# Shaping a minibinder against elongation factor P

The starting design is a helical minibinder of 94 residues that rests its second and third helices against elongation factor P from Alphaproteobacteria.

Target sequence: MPQAGRLDTLPIGTYQCTLPGDASGPAWHRVPDADFTILNASSYEAKGSSGVYLLRGDLVTFTRGPLKGTTLERTGRIMLRERADDGTLGEMRCVRAGQAD

Starting binder sequence: NLPSRKTLEKLARIYLREIKKIERELAKYPEDEAEKGEFSDHEDVKILASDARNAIEEFENTDDDEDAFYYVQNALDFLQNAQATFKEYLAKLQ

In silico complex, binder last:
């Protein structure tokens, strides 16, 4: 019988997205338009509007709302990376803001 | 304050009934897009309903009142989004 445990969901909070910076500039470049806030087990908010996401394994898919069509891959407990339609990982990282609430 | 365990059990029973209803209604429609590289609305509803059901199971398996409340809240969120997604799926079929 499988061990009962906590349902795997994305931690509630705001995820801030960045791209790598240039060699001569800041190490990271913020992408505020990609930011989102996880509200519940399948609900998020971005750009002032709410939507739906699905977490299946490490794959995060936004299926409704302003980020619809975006797919991220969870690569750490609170770190996600952009995932292209062909399954390759992009350079954008989204990290839950570091302080607990 | 946390809702009582008895209150959570009542909510879980209501949510489970609604989960079963949406599963039955969804089953009336074809699953022919399961082979695509991306999910369809039909598959999304199925996943959300399954996740809602799993959240109810986690609620039933925990003795921790904070976790119990957390799981019941998750079940509602999954269920509401399954219903919303299903409504949009049906609208596309019209």
């Amino acid at each position: 019988m499988p061990q009962a445990g906590r349902l795997d969901t994305l931690p509630i909070g705001t995820y801030q997205c960045t791209l790598p910076g240039d060699a001569s500039g800041p190490a990271w470049h913020r992408v505020p338009d990609a930011d989102f806030t996880i509200l519940n087990a399948s609900s998020y908010e971005a750009k002032g509007s709410s939507g739906v996401y699905l977490l299946r394994g490490d794959l995060v898919t936004f299926t409704r709302g302003p980020l619809k069509g975006t797919t991220l891959e969870r690569t750490g407990r609170i770190m996600l990376r952009e995932r292209a339609d062909d399954g390759t990982l992009g350079e954008m990282r989204c990290v839950r803001a570091g302080q607990a609430d | 304050n946390l809702p009582s365990r008895k209150t959570l059990e009542k909510l879980a029973r209501i949510y489970l009934r609604e989960i079963k209803k949406i599963e039955r209604e969804l089953a009336k429609y074809p699953e022919d897009e399961a082979e695509k590289g991306e999910f369809s609305d039909h598959e999304d509803v199925k996943i959300l309903a399954s996740d809602a059901r799993n959240a109810i199971e986690e609620f039933e398996n925990t003795d921790d009142d904070e976790d119990a409340f957390y799981y019941v809240q998750n079940a509602l969120d999954f269920l509401q989004n399954a219903q919303a997604t299903f409504k949009e799926y049906l609208a596309k079929l019209q």

The binder's helix 2 lies across the target's L54, R56 and T63, while helix 3 runs past the target's N40 to S43 and on toward R64. All structures and binding effects described here are computed, and none has been measured. Each step mutates the working design, the best so far, and is compared with it.

## The loop before helix 2

What happens when the binder changes E to F at position 38 and A to L at position 84? The pair is expected to help, and becomes the working design. In the loop, E38 has no stable partner, whereas F38 grazes the target's D85. Position 84, in helix 3, makes no lasting contact either way. Removing an acid near an acid could be useful, but these sparse contacts explain little.

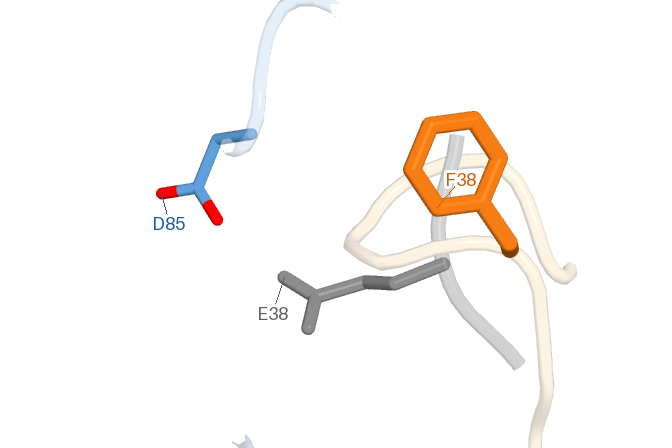
E to F at binder position 38 near the target's D85, with the old side chain gray, the new one orange and target residues blue. Only one of the repeated predictions is pictured each time, with dashes for its possible hydrogen bonds; only those that persist from model to model count as bonds in the text.

## Helix 3 and the target's serines

How does the binder take D to L at position 41, I to L at 47 and D to N at 77? This is expected to hurt badly. The binder's D41 normally forms a salt bridge with the target's R64, I47 touches its L54 and R56, and D77 hydrogen-bonds to the backbone of A41 and S42 and to both serines, S42 and S43. The variant cannot be placed reliably, so no single loss can be blamed.

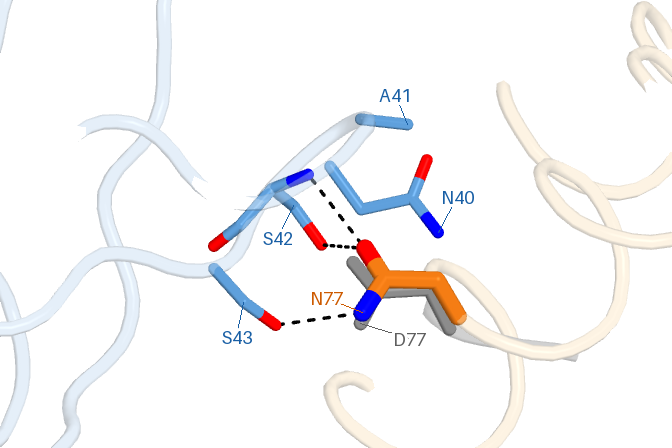
D to N at binder position 77, with the target's N40, A41, S42 and S43.

What if D to N at position 77 comes with E to I at 58 and N to S at 74? Again the mutations are expected to hurt greatly, and the binding geometry becomes uncertain. Besides altering D77, they remove the acid that pairs the binder's E58 with the target's R6, and shorten the side chain resting against the target's A41.

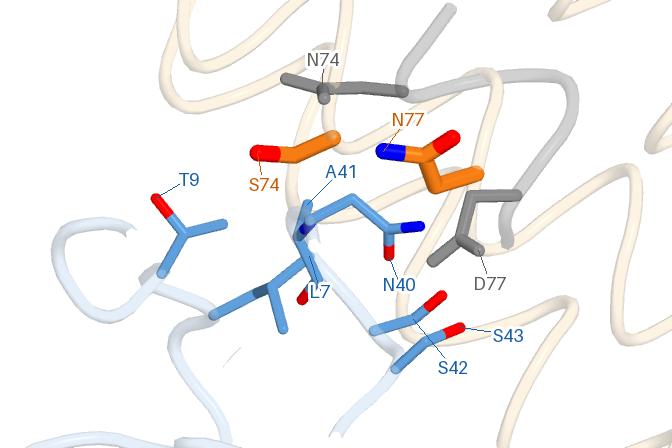
D to N at binder position 77 and N to S at 74, with the target's L7, T9 and N40 to S43.

Can helix 3 accept D to L at position 77 and N to S at 81? The change is expected to hurt severely, leaving no dependable placement. In the working design, both binder residues hydrogen-bond to the target's S42 and S43, and N81 also touches its V52. Leucine's side chain cannot hydrogen-bond, and serine may be too short to stand in for asparagine.

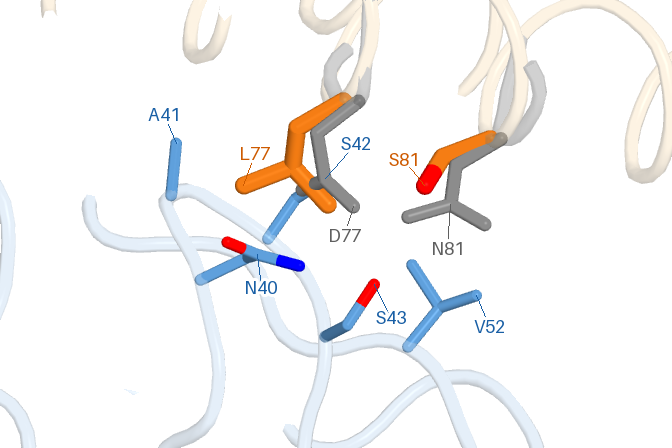
D to L at binder position 77 and N to S at 81, overlaid on the earlier pose by the target's N40 to S43 and V52.

And N to L at position 74, D to I at 77 and N to S at 81? These too are expected to hurt heavily, with no clear binding arrangement. Two hydrocarbon side chains replace polar ones that faced the target's N40 to S43 stretch, plausibly leaving its backbone and hydroxyl groups without partners.

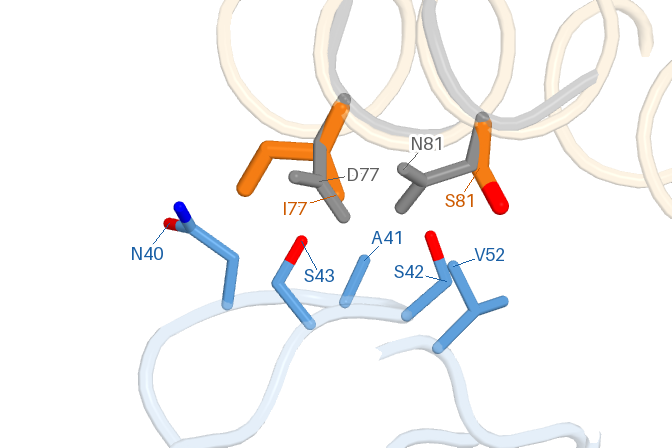
D to I at binder position 77 and N to S at 81, overlaid on the earlier pose by the target's N40 to S43 and V52.

What comes of F to P at position 39, E to Q at 58 and D to N at 77? The set is expected to hurt, though less drastically. The binder's N77 keeps hydrogen bonds to the target's serines but loses the one to the A41 backbone, perhaps because an amide accepts hydrogen bonds less well than a carboxylate. P39 gives up contact with the target's R56 and T61, and Q58 trades the R6 salt bridge for contact with L7. Any of these could contribute.

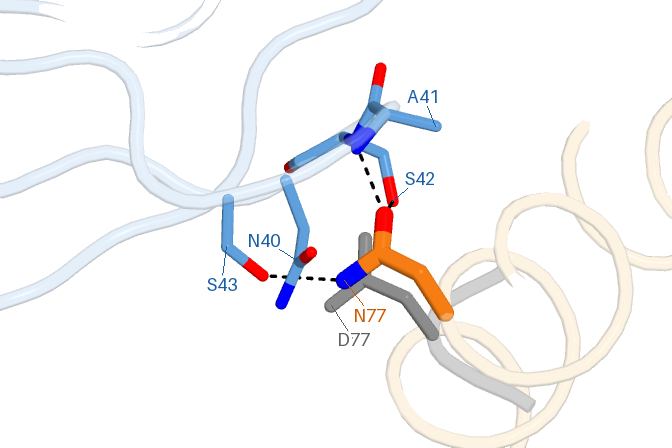
D to N at binder position 77, beside the target's N40 to S43.

Suppose we combine D to N at position 77, F to Y at 78 and N to D at 81? That is expected to hurt a great deal, and the pose is unresolved. The binder's acid and amide exchange places opposite the target's serines, while a hydroxyl joins the ring that sat against its L7, A41 and S42. Keeping the same net charge appears insufficient here.

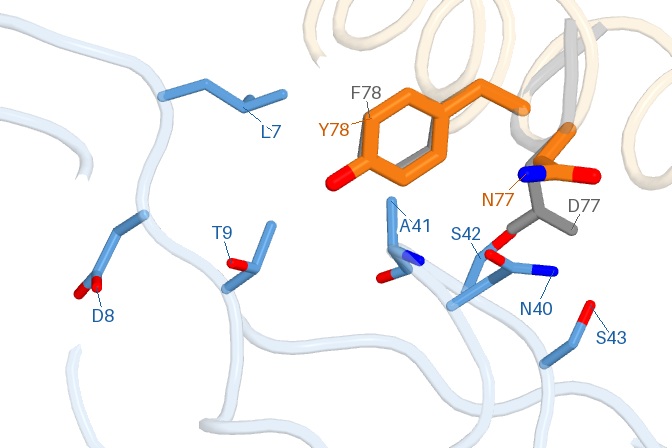
F to Y at binder position 78 and D to N at 77, overlaid on the earlier pose by the target's L7 to T9 and N40 to S43.

## Helix 2 and its neighbors

What about E to V at position 43 and N to R at 54? Together they are expected to help, and both are carried forward. The binder's V43 loses the faint contact that E43 made with the target's R56, while its R54 settles against the target's L7, which N54 only brushed. Arginine's long hydrocarbon stem may suit that leucine, though neither mutation is tested alone.

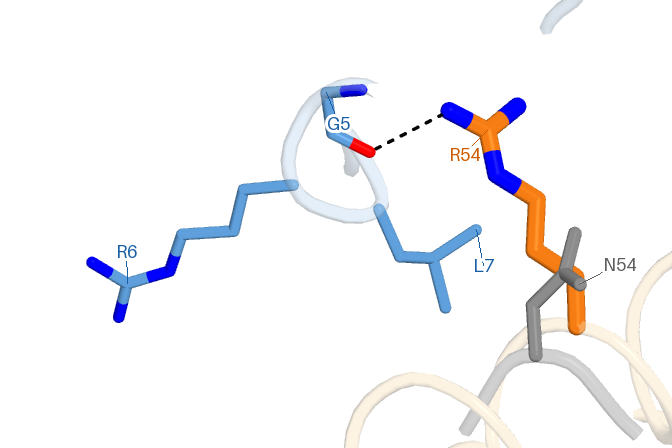
N to R at binder position 54, with the target's G5, R6 and L7.

Does anything follow from G to D at position 37 and I to L at 47? They are expected to make little difference and are not kept. The binder's D37 finds no stable partner, just like the glycine. L47 retains contact with the target's L54 and R56 and adds a backbone hydrogen bond to R56. The binder's D51 also pairs with R56, and its D77 bonds to the A41 backbone, yet these additions bring no predicted gain.

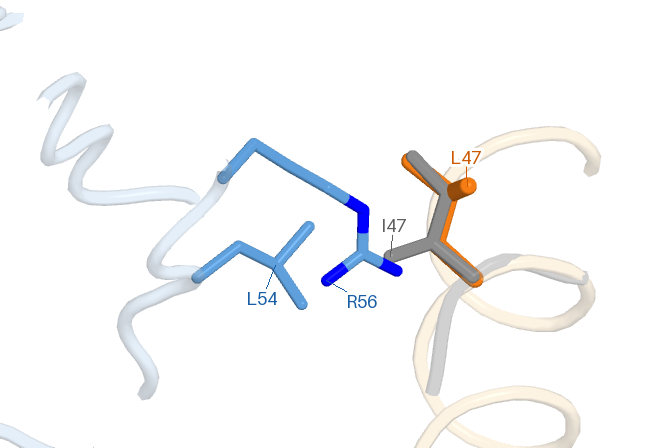
I to L at binder position 47, with the target's L54 and R56.

How does I to L at position 47 fare alone? It is expected neither to help nor to hurt, and is set aside. The same contacts with the target's R56 appear, while the binder's D67 loses a salt bridge to the target's R6. Either hydrophobic isomer seems to fit.

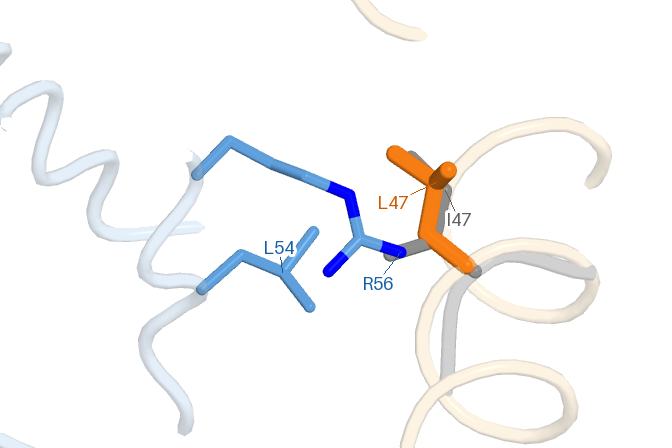
I to L at binder position 47, against the target's L54 and R56.

What do E to Y at position 58 and N to H at 81 do? They are expected to hurt sharply, and the binder has no trustworthy placement. Its E58 lay against the target's R6, and N81 bonded to S42 and S43. Histidine can hydrogen-bond, but its ring may not reproduce the amide's geometry, and the tyrosine could also be responsible.

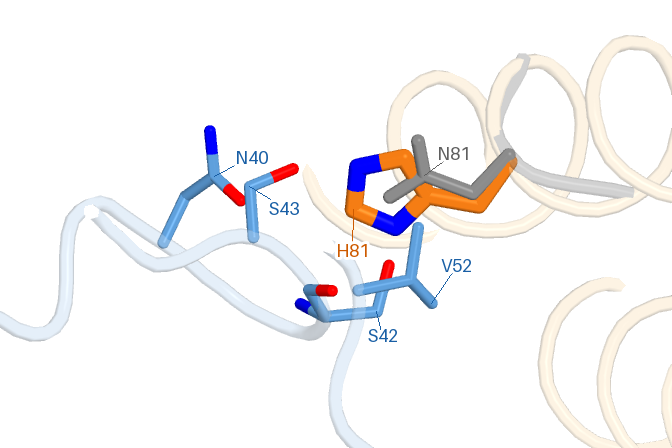
N to H at binder position 81, overlaid on the earlier pose by the target's N40, S42, S43 and V52.

Does D to E at position 41 matter? No appreciable change is expected, so the aspartate stays. In this working design the binder's D41 has no persistent contact, and the longer acid only skims the target's K68.

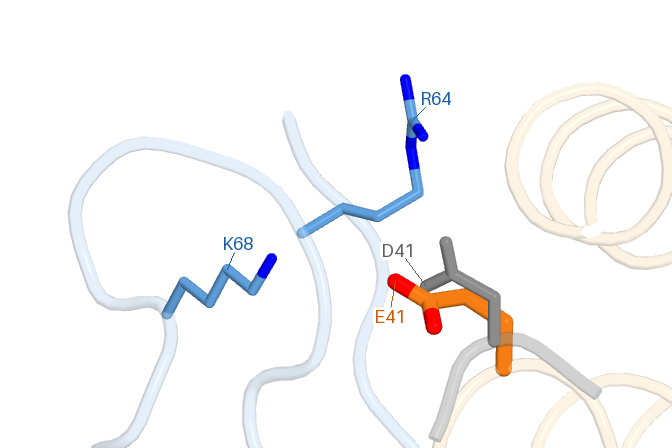
D to E at binder position 41, near the target's R64 and K68.

How about D to Q at position 41, D to Y at 44 and L to Y at 48? The trio is expected to hurt substantially, and no convincing pose remains. The binder's D41 has no regular partner, but D44 sits against the target's L54 and T63, and L48 against its V52 and L54. Two aromatic rings may be too bulky for this strand surface.

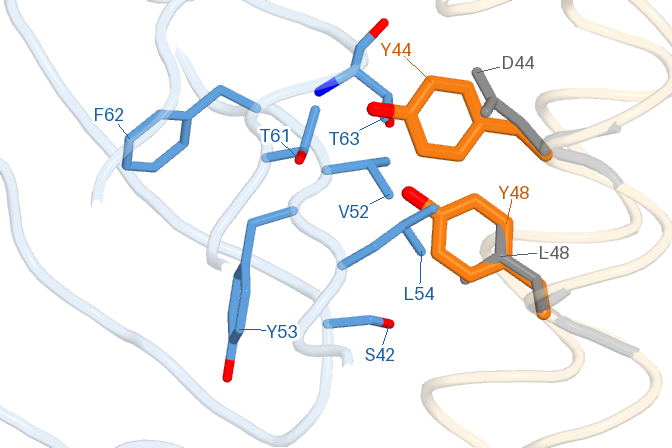
L to Y at binder position 48 and D to Y at 44, overlaid on the earlier pose by target residues including V52, L54 and T63.

What if E to A at position 57 joins G to D at 37 and I to L at 47? The expected effect is negligible, and none is retained. Binder positions 37 and 57 make no stable contacts before or after. L47 and D51 engage the target's R56 as in the earlier leucine variants, but the binder's R54 now also lies near that like charge.

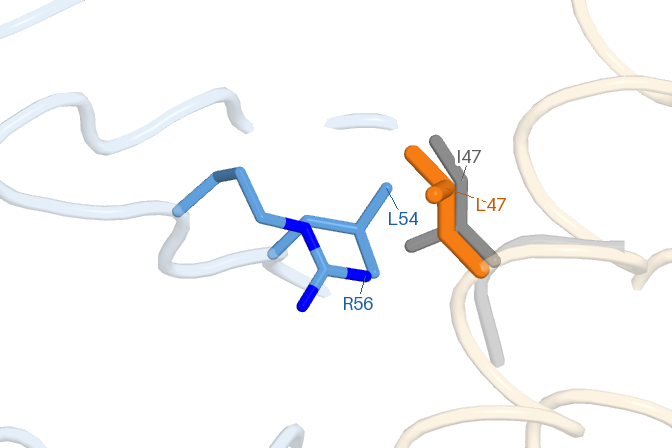
I to L at binder position 47, alongside the target's L54 and R56.

## The edges of the interface

What does Q to N at position 73 do? It is expected to help, and enters the working design. Neither side chain at this helix 3 position holds a contact with the target, and the binder's D67 and Y71 lose their links to the target's R6. The contacts do not account for the gain.

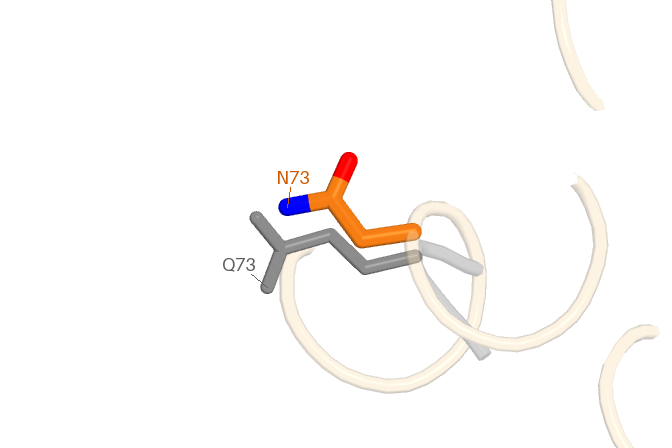
Q to N at binder position 73, with no target residue close enough to draw.

And F to P at position 39 by itself? It is expected to leave things much as they are, and is not adopted. The binder's F39 has no consistent contact at this stage, so there is little to lose, and proline only grazes the target's T61 and T63.

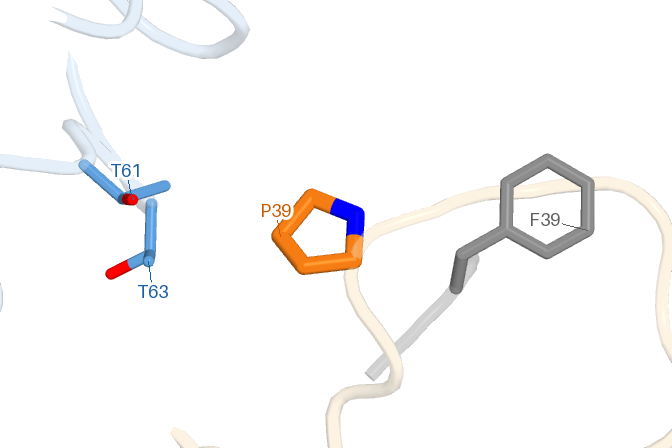
F to P at binder position 39, near the target's T61 and T63.

How do D to W at position 41 and D to V at 44 fare? This pair is expected to hurt. The binder's D41, paired with the target's R64 in the current model, gives way to a tryptophan that just brushes K68. V44 preserves contact with the target's L54 and T63. Elsewhere, the binder's F39 reaches the target's L54, but F78 leaves its L7. The lost salt bridge and ring contact are possible causes.

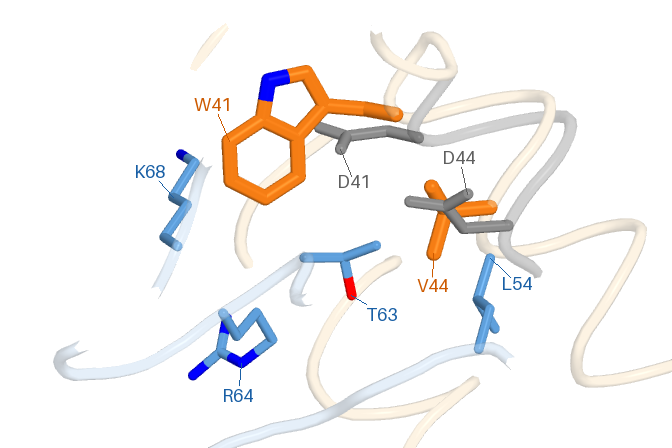
D to V at binder position 44 and D to W at 41, with the target's L54, T63, R64 and K68.

What results from I to L at position 47, D to G at 51 and T to I at 85? The combination is expected to help and is carried forward. The pose shifts: the binder's G51 forfeits the salt bridge to the target's R56, while L47 leaves the target's L54 for A4, G5 and L7, still touching R56. The binder's L48 also reaches L7, and its R54 moves to the target's R6 despite their like charges. I85 rests against the target's R64, which threonine scarcely reached. Glycine may make room for the new hydrophobic fit, but the credit is shared.

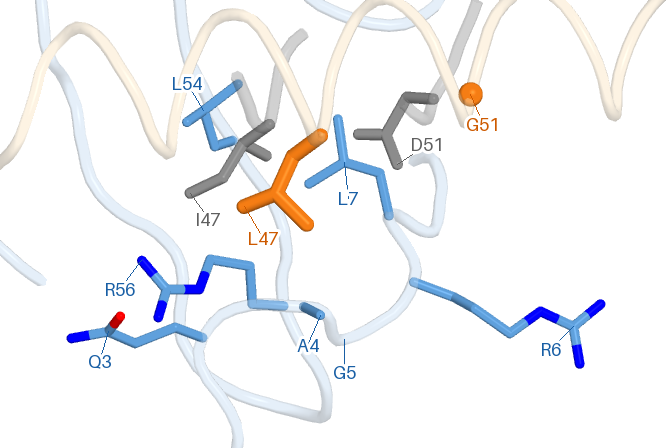
I to L at binder position 47 and D to G at 51, with the target's Q3 to L7, L54 and R56.

What of G to D at position 37, F to P at 39 and D to T at 44? They are expected to help, and all are kept. Where glycine had no partner, the binder's D37 forms a salt bridge with the target's R83, a backbone hydrogen bond with R56 and contact with L59. Position 39 moves from the target's T61 and G69 to L54 and R56, and the binder's F38 gains G69, T70 and T71. T44 keeps contact with the target's L54, while L47 leaves R56. D37 and P39 brought no predicted gain earlier, so their value may depend on the shifted pose, on each other or on T44.

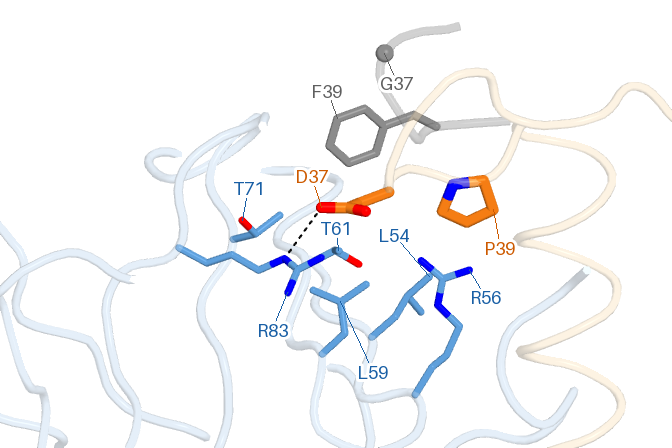
G to D at binder position 37 and F to P at 39, with the old binder overlaid on the new pose by the target's L54, R56, L59, T61, T71 and R83.

## What the target wants

That last variant is the best overall, with a confidently modelled interface, and it is predicted to bind far better than the start.

Final binder sequence: NLPSRKTLEKLARIYLREIKKIERELAKYPEDEAEKDFPSDHVTVKLLASGARRAIEEFENTDDDEDAFYYVNNALDFLQNAQLIFKEYLAKLQ

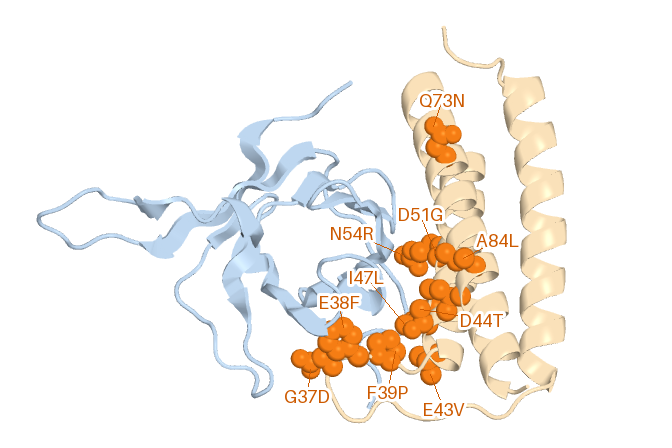
The final complex, with the target pale blue, the binder pale orange and side chains that differ from the start as orange spheres.

The predictions favor a polar anchor on the binder's helix 3, with D77 and N81 hydrogen-bonding to the target's S42 and S43, and F78 beside them against L7 and A41. Every variant altering 77 or 81 is expected to hurt, although each carries other mutations too.

Around that anchor, they favor aliphatic binder side chains: L47 and L48 against the target's L7, and I85 against its V52 and R64, with glycine at 51 and a compact residue at 44. Binder acids at 37, 41 and 88 meet the target's R83 and R64, and the loop's F38 and P39 cover the neighboring strands.

The predictions argue against hydrocarbon or amide replacements for the binder's D77, against disturbing N81, and against bulky aromatics at 41, 44 and 48. They also favor judging each mutation in its current pose, since a side chain that finds no partner in one arrangement can find one in another.